# Shaping a minibinder against pyridoxamine 5'-phosphate oxidase

The target is pyridoxamine 5'-phosphate oxidase from Dactylosporangium: MFEGMATWGDFATADAALAAAIRTLLHQYGPGLAYLATIRPDGGPRLHPVSPVLTSTGLYCFVLPSPKRQDLDRDGRYALHSYPAEDNDDEAYLAGRALPVTDPSTLTHLTLLTRAAQGVDWKAYELTIDVAMHVHHDTPTTSTTTVWKPHARPAPRPRENGPCTKAVDSVQ

The starting binder is: NELSEDEMVEAILEMVREAKEAIKDVPDDDDYSKADIIQHLLVFVKKFLAKNYPGVPDSIVYDIANMILLFLE

Predicted structure:
């Protein structure tokens, strides 16, 4: 198992404000909603809606038997993007690795939290965090992009100028 | 504004009935499957509930989504 991968909990501890902003966008419609990107057998992208589940310590998703589940079992690289908000243009993006959840107490907790039915062939994955990004639009011409990475040095904080993808210091 | 609980239930049952007809003959393949159609419906149901029944507890949304999934599986 690859050790040292950051969990959502690690991310939220390191940058609570960014984690809160992303949590809000993921849950703007109640339970989590997002687009999940996976890697097809030929290396191309696959994109489908999923319902991420967020606890204080981890970000998870449940996946039915499907091509995207086969992708994750073969190559755990993922990206996750928030759904468009109805009243703003803010965005959230995450990428990292999807790891099958095997810990029984974690599975029990997630099942209770989501009330997942016992007869359905869900597979739970924890989504680790290699990068987290949030774009907030202050005005029609001004945005702030904030980026966090578990191994990144502090990046120059973006100035208030037009649309940008500038990174924000990920060390808090 | 909000739909009544009875109107909400009726709308969801209609969506599920239509989805069941739409997916009954869909084969699994390398690019798209019945499960993808089901997961797309679950996303729509969650958005529908948030828009038309604000304040619904997450537990209710999960119960509705799981019942739809079991019915369509």
């Amino acid at each position: 198992m690859f050790e040292g991968m950051a969990t959502w909990g690690d991310f939220a501890t390191a940058d609570a404000a960014l984690a809160a902003a992303i949590r809000t966008l993921l849950h703007q419609y109640g339970p989590g909603l997002a687009y999940l990107a996976t890697i097809r057998p030929d290396g191309g992208p696959r994109l489908h809606p999923v319902s991420p589940v967020l606890t204080s310590t981890g970000l998870y998703c449940f996946v039915l038997p499907s091509p995207k589940r086969q992708d994750l079992d073969r190559d755990g690289r993922y990206a996750l993007h928030s759904y468009p908000a109805e009243d703003n243009d803010d965005e959230a993006y995450l990428a990292g690795r999807a790891l099958p959840v095997t810990d029984p107490s974690t599975l029990t907790h997630l099942t209770l939290l989501t009330r997942a039915a016992q007869g359905v062939d869900w597979k739970a994955y924890e989504l680790t965090i290699d990068v987290a990004m949030h774009v907030h639009h202050d005005t029609p011409t001004t945005s702030t992009t904030t980026v966090w990475k578990p191994h990144a040095r502090p990046a120059p904080r973006p100035r208030e100028n037009g649309p940008c993808t500038k990174a924000v210091d990920s060390v808090q | 504004n909000e739909l009544s609980e009875d109107e909400m239930v009726e709308a969801i049952l209609e969506m599920v009935r239509e989805a069941k007809e739409a997916i009954k003959d869909v084969p699994d393949d390398d690019d798209y499957s019945k499960a993808d159609i089901i997961q797309h419906l679950l996303v729509f149901v969650k958005k529908f509930l948030a828009k038309n029944y604000p304040g619904v507890p997450d537990s209710i949304v999960y119960d509705i989504a799981n019942m739809i999934l079991l019915f369509l599986e």

Nothing here is measured in a lab: every structure, and the verdict on every change, is a computed prediction.

## Helix 2 and its neighbours in helix 3

Q: In binder helix 2, Asp36 rests against target His48 and forms a salt bridge with Lys68, while binder His40 touches target Pro49. What do D36Y and H40R do together?

A: The pair is predicted to be severely damaging, so the starting design stays. The model cannot place this variant reliably. Losing the charge pair and adding bulk may both matter, but their effects cannot be separated.

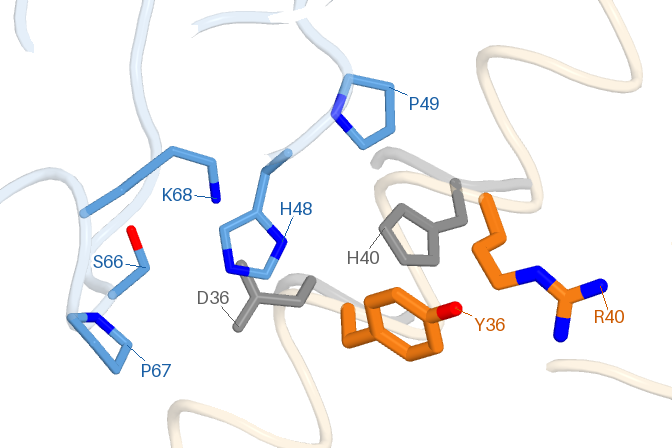
D36Y and H40R laid onto the earlier pose, with old side chains gray, new ones orange, and target residues including His48, Pro49 and Lys68 blue. These views use one predicted model apiece and draw its polar contacts as dashes; the text follows the consensus of the predictions, so the two can differ.

Q: Binder Ala35 touches target Leu64, binder Asp58 meets target Pro31, and binder Leu69 sits among target Leu64, Val120 and Trp122. How does a step with A35I, D58W and L69F fare?

A: It scores far below the start and is dropped. No dependable binding arrangement emerges. All three side chains grow, so crowding is a plausible cause.

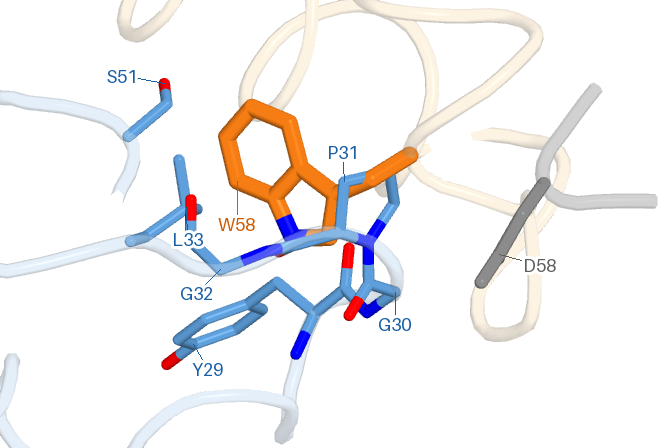
D58W laid onto the earlier pose, near target Tyr29, Pro31 and Leu33.

Q: Binder Lys46 touches target Pro31 and hydrogen-bonds to Ser51, binder Lys47 lies against target Tyr29, Leu33 and Tyr83, and binder Val61 also meets Pro31. What follows from K46L, K47E and V61P?

A: Predicted binding is much weaker, and the start stands. The variant's placement is uncertain. Proline is a suspect, because it lacks the backbone NH that helps hold a helix together, though the other two mutations may contribute.

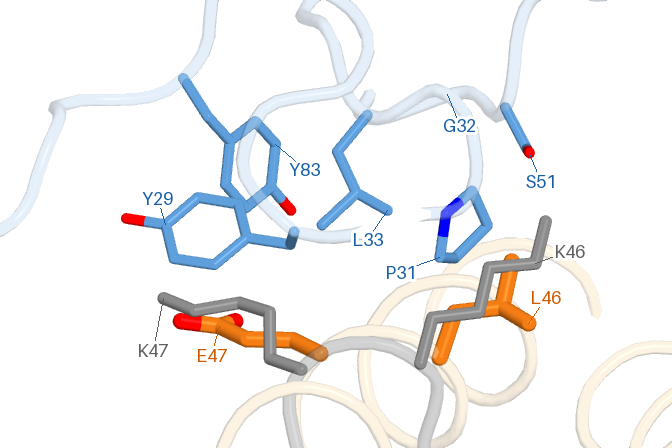
K46L and K47E with target Tyr29, Pro31, Leu33, Ser51 and Tyr83.

Q: What about K46I alone, replacing the binder lysine that contacts target Pro31 and Ser51?

A: This mutation is predicted to be advantageous and gives the best design so far. Ile46 gives up the hydrogen bond, keeps Pro31 and gains target Leu33. A branched hydrocarbon probably suits these nonpolar partners better than lysine does.

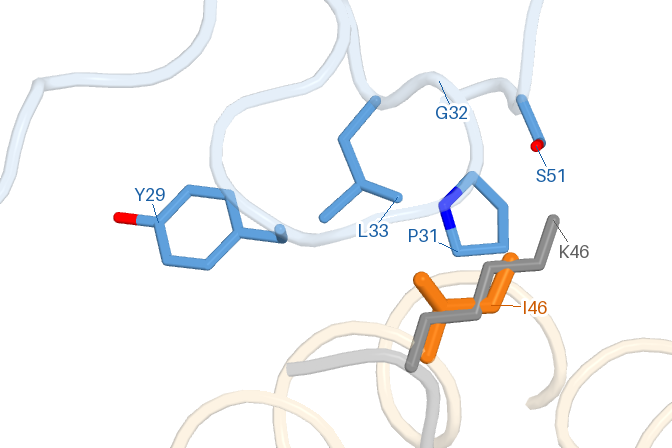
K46I beside target Pro31, Leu33 and Ser51.

Q: Binder Gln39 now hydrogen-bonds to target Lys68 and the backbone of Phe62 and Leu64, and leans on Leu64 and Trp122. Binder Lys47 still meets target Tyr29, Leu33 and Tyr83. What do Q39E and K47H bring?

A: The variant scores above the best design so far, and both mutations carry forward. Glu39 loses the Phe62 bond but forms a salt bridge with Lys68, while His47 keeps the lysine's partners. The new charge pair is a likely reason, although neither mutation is tested alone.

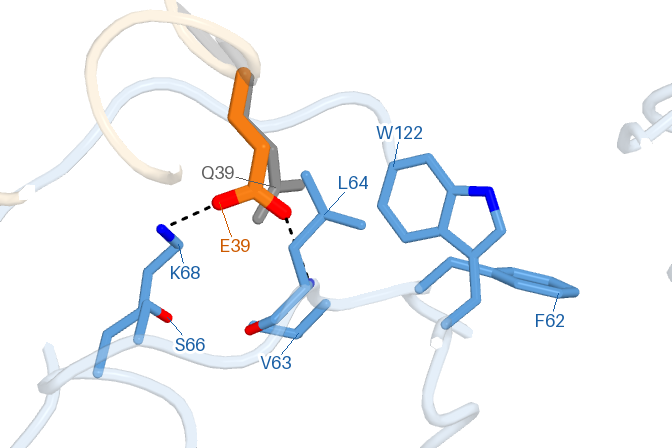
Q39E with target Phe62, Leu64, Lys68 and Trp122.

## The binder's ends and the surface around target Leu64

Q: The binder's terminal Glu73 only grazes target Gly119 and Val120. What is the effect of E73L?

A: By the model, this design is more likely to bind, so the mutation stays. Leu73 settles against Val120, probably extending the nonpolar contact made by binder helix 3.

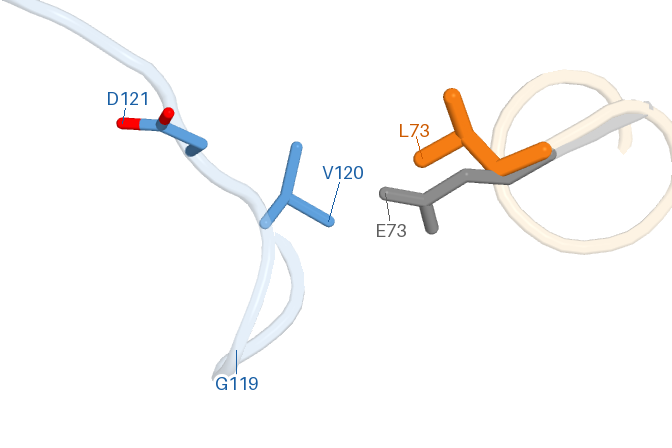
E73L near target Gly119, Val120 and Asp121.

Q: Binder Ala35 rests on target Leu64. What happens when A35G removes its methyl group?

A: The change is predicted to be tolerated, with no gain, and is not kept. Gly35 just skims target Leu64 and Pro65, while binder Ile38 takes up contact with Leu64, perhaps compensating. Binder Asp31 loses its backbone hydrogen bond to target Arg46, and binder Tyr32 leaves target His48.

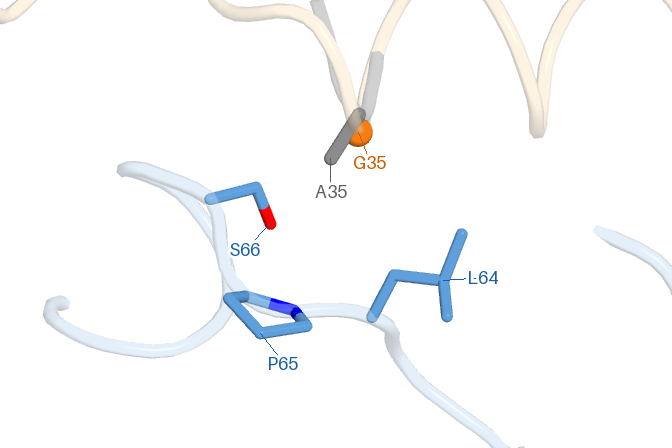
A35G beside target Leu64, Pro65 and Ser66.

Q: Binder Glu39 engages target Leu64, Lys68 and Trp122; binder Val43 sits among target Leu33, Pro49, Val50 and Tyr83; binder Val61 touches target Pro31. Where do E39Y, V43Y and V61M lead?

A: They score far below the best design so far and are discarded. Tyr39 hydrogen-bonds to the target backbone but loses Lys68 and Trp122, Tyr43 loses Pro49 and Val50, and Met61 keeps Pro31. Contacts with target Arg46 and His48 also go, despite gains elsewhere. The missing salt bridge and an oversized ring at 43 are plausible causes.

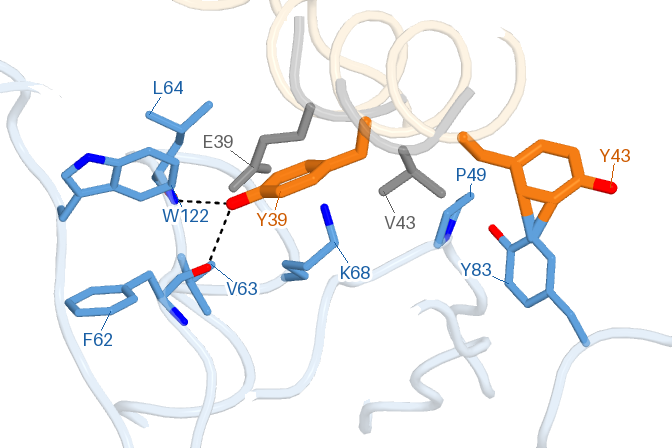
E39Y and V43Y with target Pro49, Leu64, Lys68, Tyr83 and Trp122.

Q: Glu5, in binder helix 1, has no lasting contact with the target. Does E5D matter?

A: Predicted binding is essentially unchanged, and Glu5 stays. Asp5 finds no steady partner either, as one might expect when an acid is shortened away from the interface.

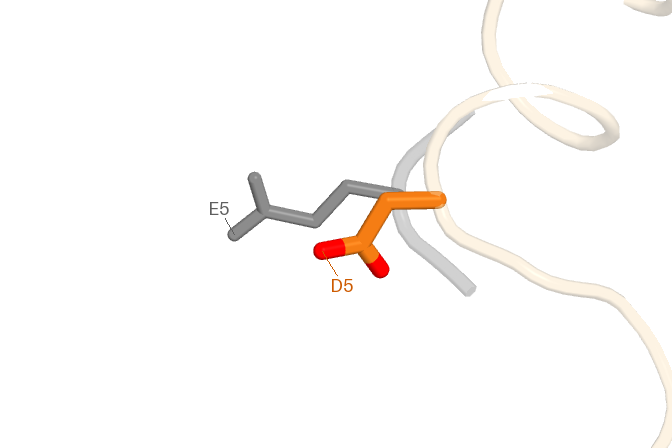
E5D, with no target residue close enough to draw.

Q: Binder Ser33 brushes target Pro65, Ser66 and Pro67, and binder Glu39 pairs with target Lys68. Binder Asn66 touches target Ala116 and hydrogen-bonds to the backbone of Thr114 and Arg115. What comes of S33L, E39T and N66W?

A: The model finds this variant far less likely to bind, and it is set aside. Its contacts are too uncertain to read. Threonine cannot keep the salt bridge, and tryptophan probably cannot reproduce asparagine's hydrogen bonds, but no single mutation can be blamed.

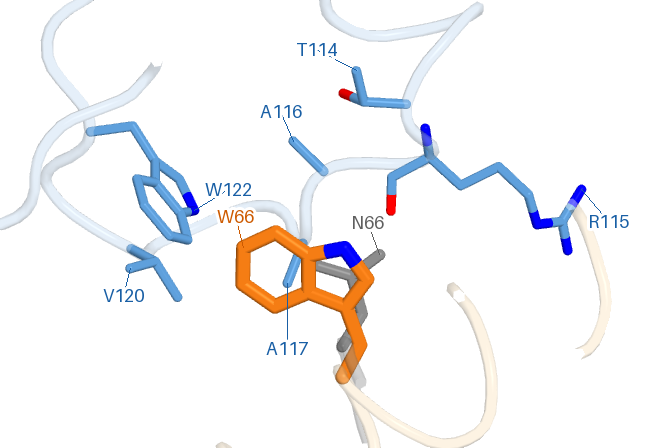
N66W near target Thr114, Arg115, Ala116 and Trp122.

## Around target Pro31, His48 and Arg115

Q: Binder Lys24 has no regular target partner, whereas binder Val43 nestles against target Leu33, Pro49, Val50 and Tyr83. How do K24R and V43F fare?

A: Predicted binding is weaker, so neither is kept. Arg24 stays out of the interface, and Phe43 trades Tyr83 for target Ser51. Together with the step containing V43Y, this suggests that the site suits a compact side chain better than an aromatic ring.

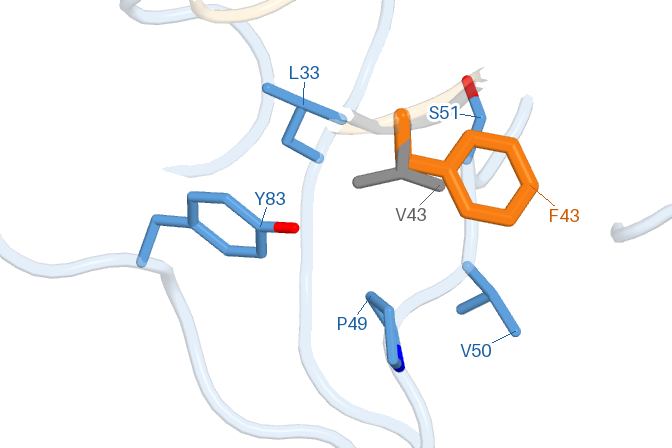
V43F among target Leu33, Pro49, Val50, Ser51 and Tyr83.

Q: Binder Asp58 lies against target Gly30 and Pro31. What if D58N removes its charge?

A: The step scores about level with the best design so far, which keeps Asp58. Asn58 touches the same two residues, so this contact probably depends little on charge.

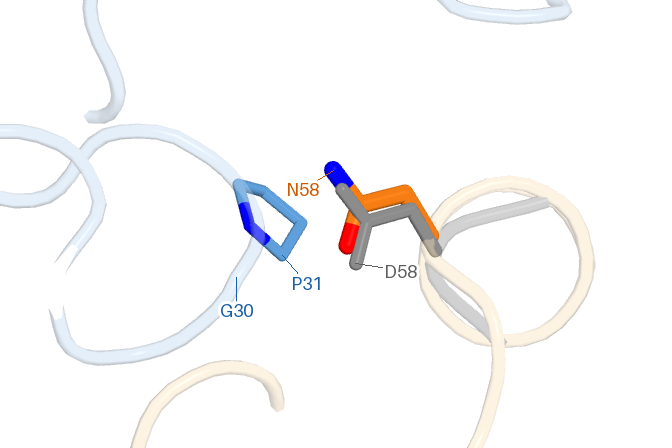
D58N next to target Gly30 and Pro31.

Q: Binder Asp36 contacts target His48 and pairs with Lys68, and binder Leu73 rests on target Val120. What do D36L and L73V do?

A: They are predicted to be strongly damaging and are dropped. Leu36 has no salt bridge and hardly reaches His48, while Val73 loses its hold on Val120. Binder Asp31 also lets go of target Arg40 and Arg46, though a few contacts form elsewhere. Both steps that replace Asp36 fare badly, which suggests the acid matters, but neither isolates it.

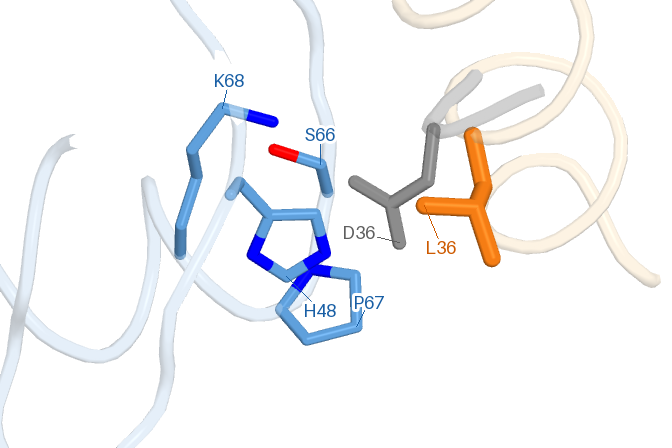
D36L with target His48, Ser66, Pro67 and Lys68.

Q: Binder Asp25 makes no consistent target contact, binder Leu42 touches target Trp122, and binder Ser59 meets target Arg115. What is the result of D25R, L42M and S59D?

A: Predicted binding is stronger, and all three join the best design so far. Arg25 has no steady partner, Met42 keeps Trp122, and Asp59 keeps Arg115. Binder Ser33, His40 and Asn66 gain contacts with target Pro67, His48 and Ala117 respectively, while binder Glu39 and Val43 lose target Trp122 and Tyr83. An acid near Arg115 may help, but Asp59 shows no salt bridge, and the contacts do not single out a cause.

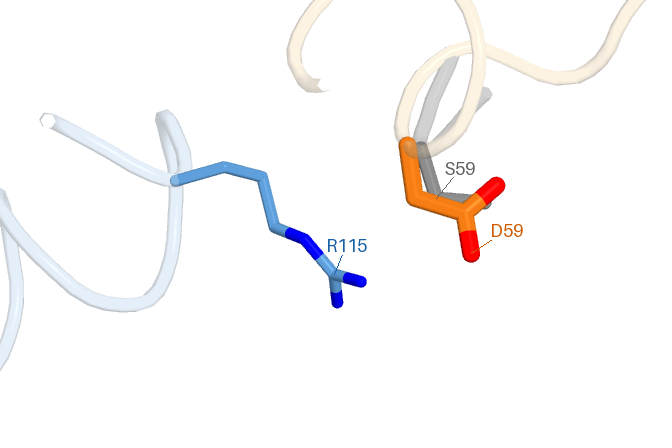
S59D beside target Arg115.

Q: Binder Asp31 forms a salt bridge with target Arg40, binder His40 hydrogen-bonds to target His48 and rests against it and Pro49, and binder Ile68 lacks a steady target contact. What about D31E, H40D and I68V?

A: The trio is predicted to be tolerated but brings no advantage, so it is not adopted. Glu31 keeps the salt bridge and adds a backbone hydrogen bond to target Arg46. Asp40 retains the His48 hydrogen bond and the Pro49 contact, and Val68 stays out of the interface. The main interactions survive, which probably explains the even result.

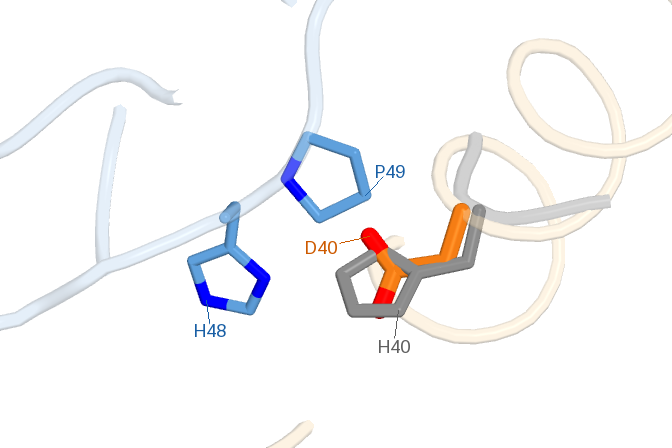
H40D with target His48 and Pro49.

## The whole interface

The best design overall carries D25R, Q39E, L42M, K46I, K47H, S59D and E73L. It scores far above the start, and its interface is predicted with confidence.

Its sequence is: NELSEDEMVEAILEMVREAKEAIKRVPDDDDYSKADIIEHLMVFVIHFLAKNYPGVPDDIVYDIANMILLFLL

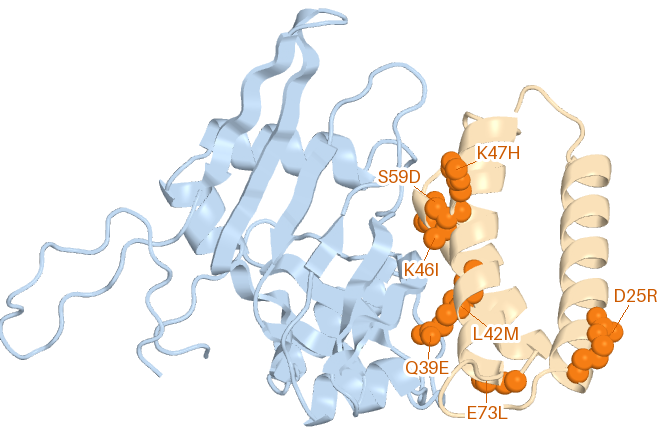
The final complex, with the target pale blue, the binder pale orange and side chains that differ from the start as orange spheres.

The predictions favor binder acids facing the target's basic residues: Asp36 and Glu39 at Lys68, Asp30 and Asp31 around Arg40 and Arg46, and Asp63 at Arg115. They also favor keeping binder Asn66, whose small amide suits the target backbone from Thr114 to Ala117. At binder position 40, either histidine or aspartate can hydrogen-bond to target His48.

On the nonpolar surfaces, the predictions favor aliphatic side chains of fitting size. The clearest cases, each tested alone, are binder Ile46 against target Pro31 and Leu33, and binder Leu73 against target Val120. Binder Val43 fits among target Leu33, Pro49 and Val50, while binder Met42 and Leu69 cover target Trp122.

The changes to avoid are inferred from steps with several mutations, so each is less certain. The predictions argue against removing the acids at binder positions 36 and 39, putting an aromatic ring at 43 or 66, enlarging several interface residues at once, and placing proline within helix 3.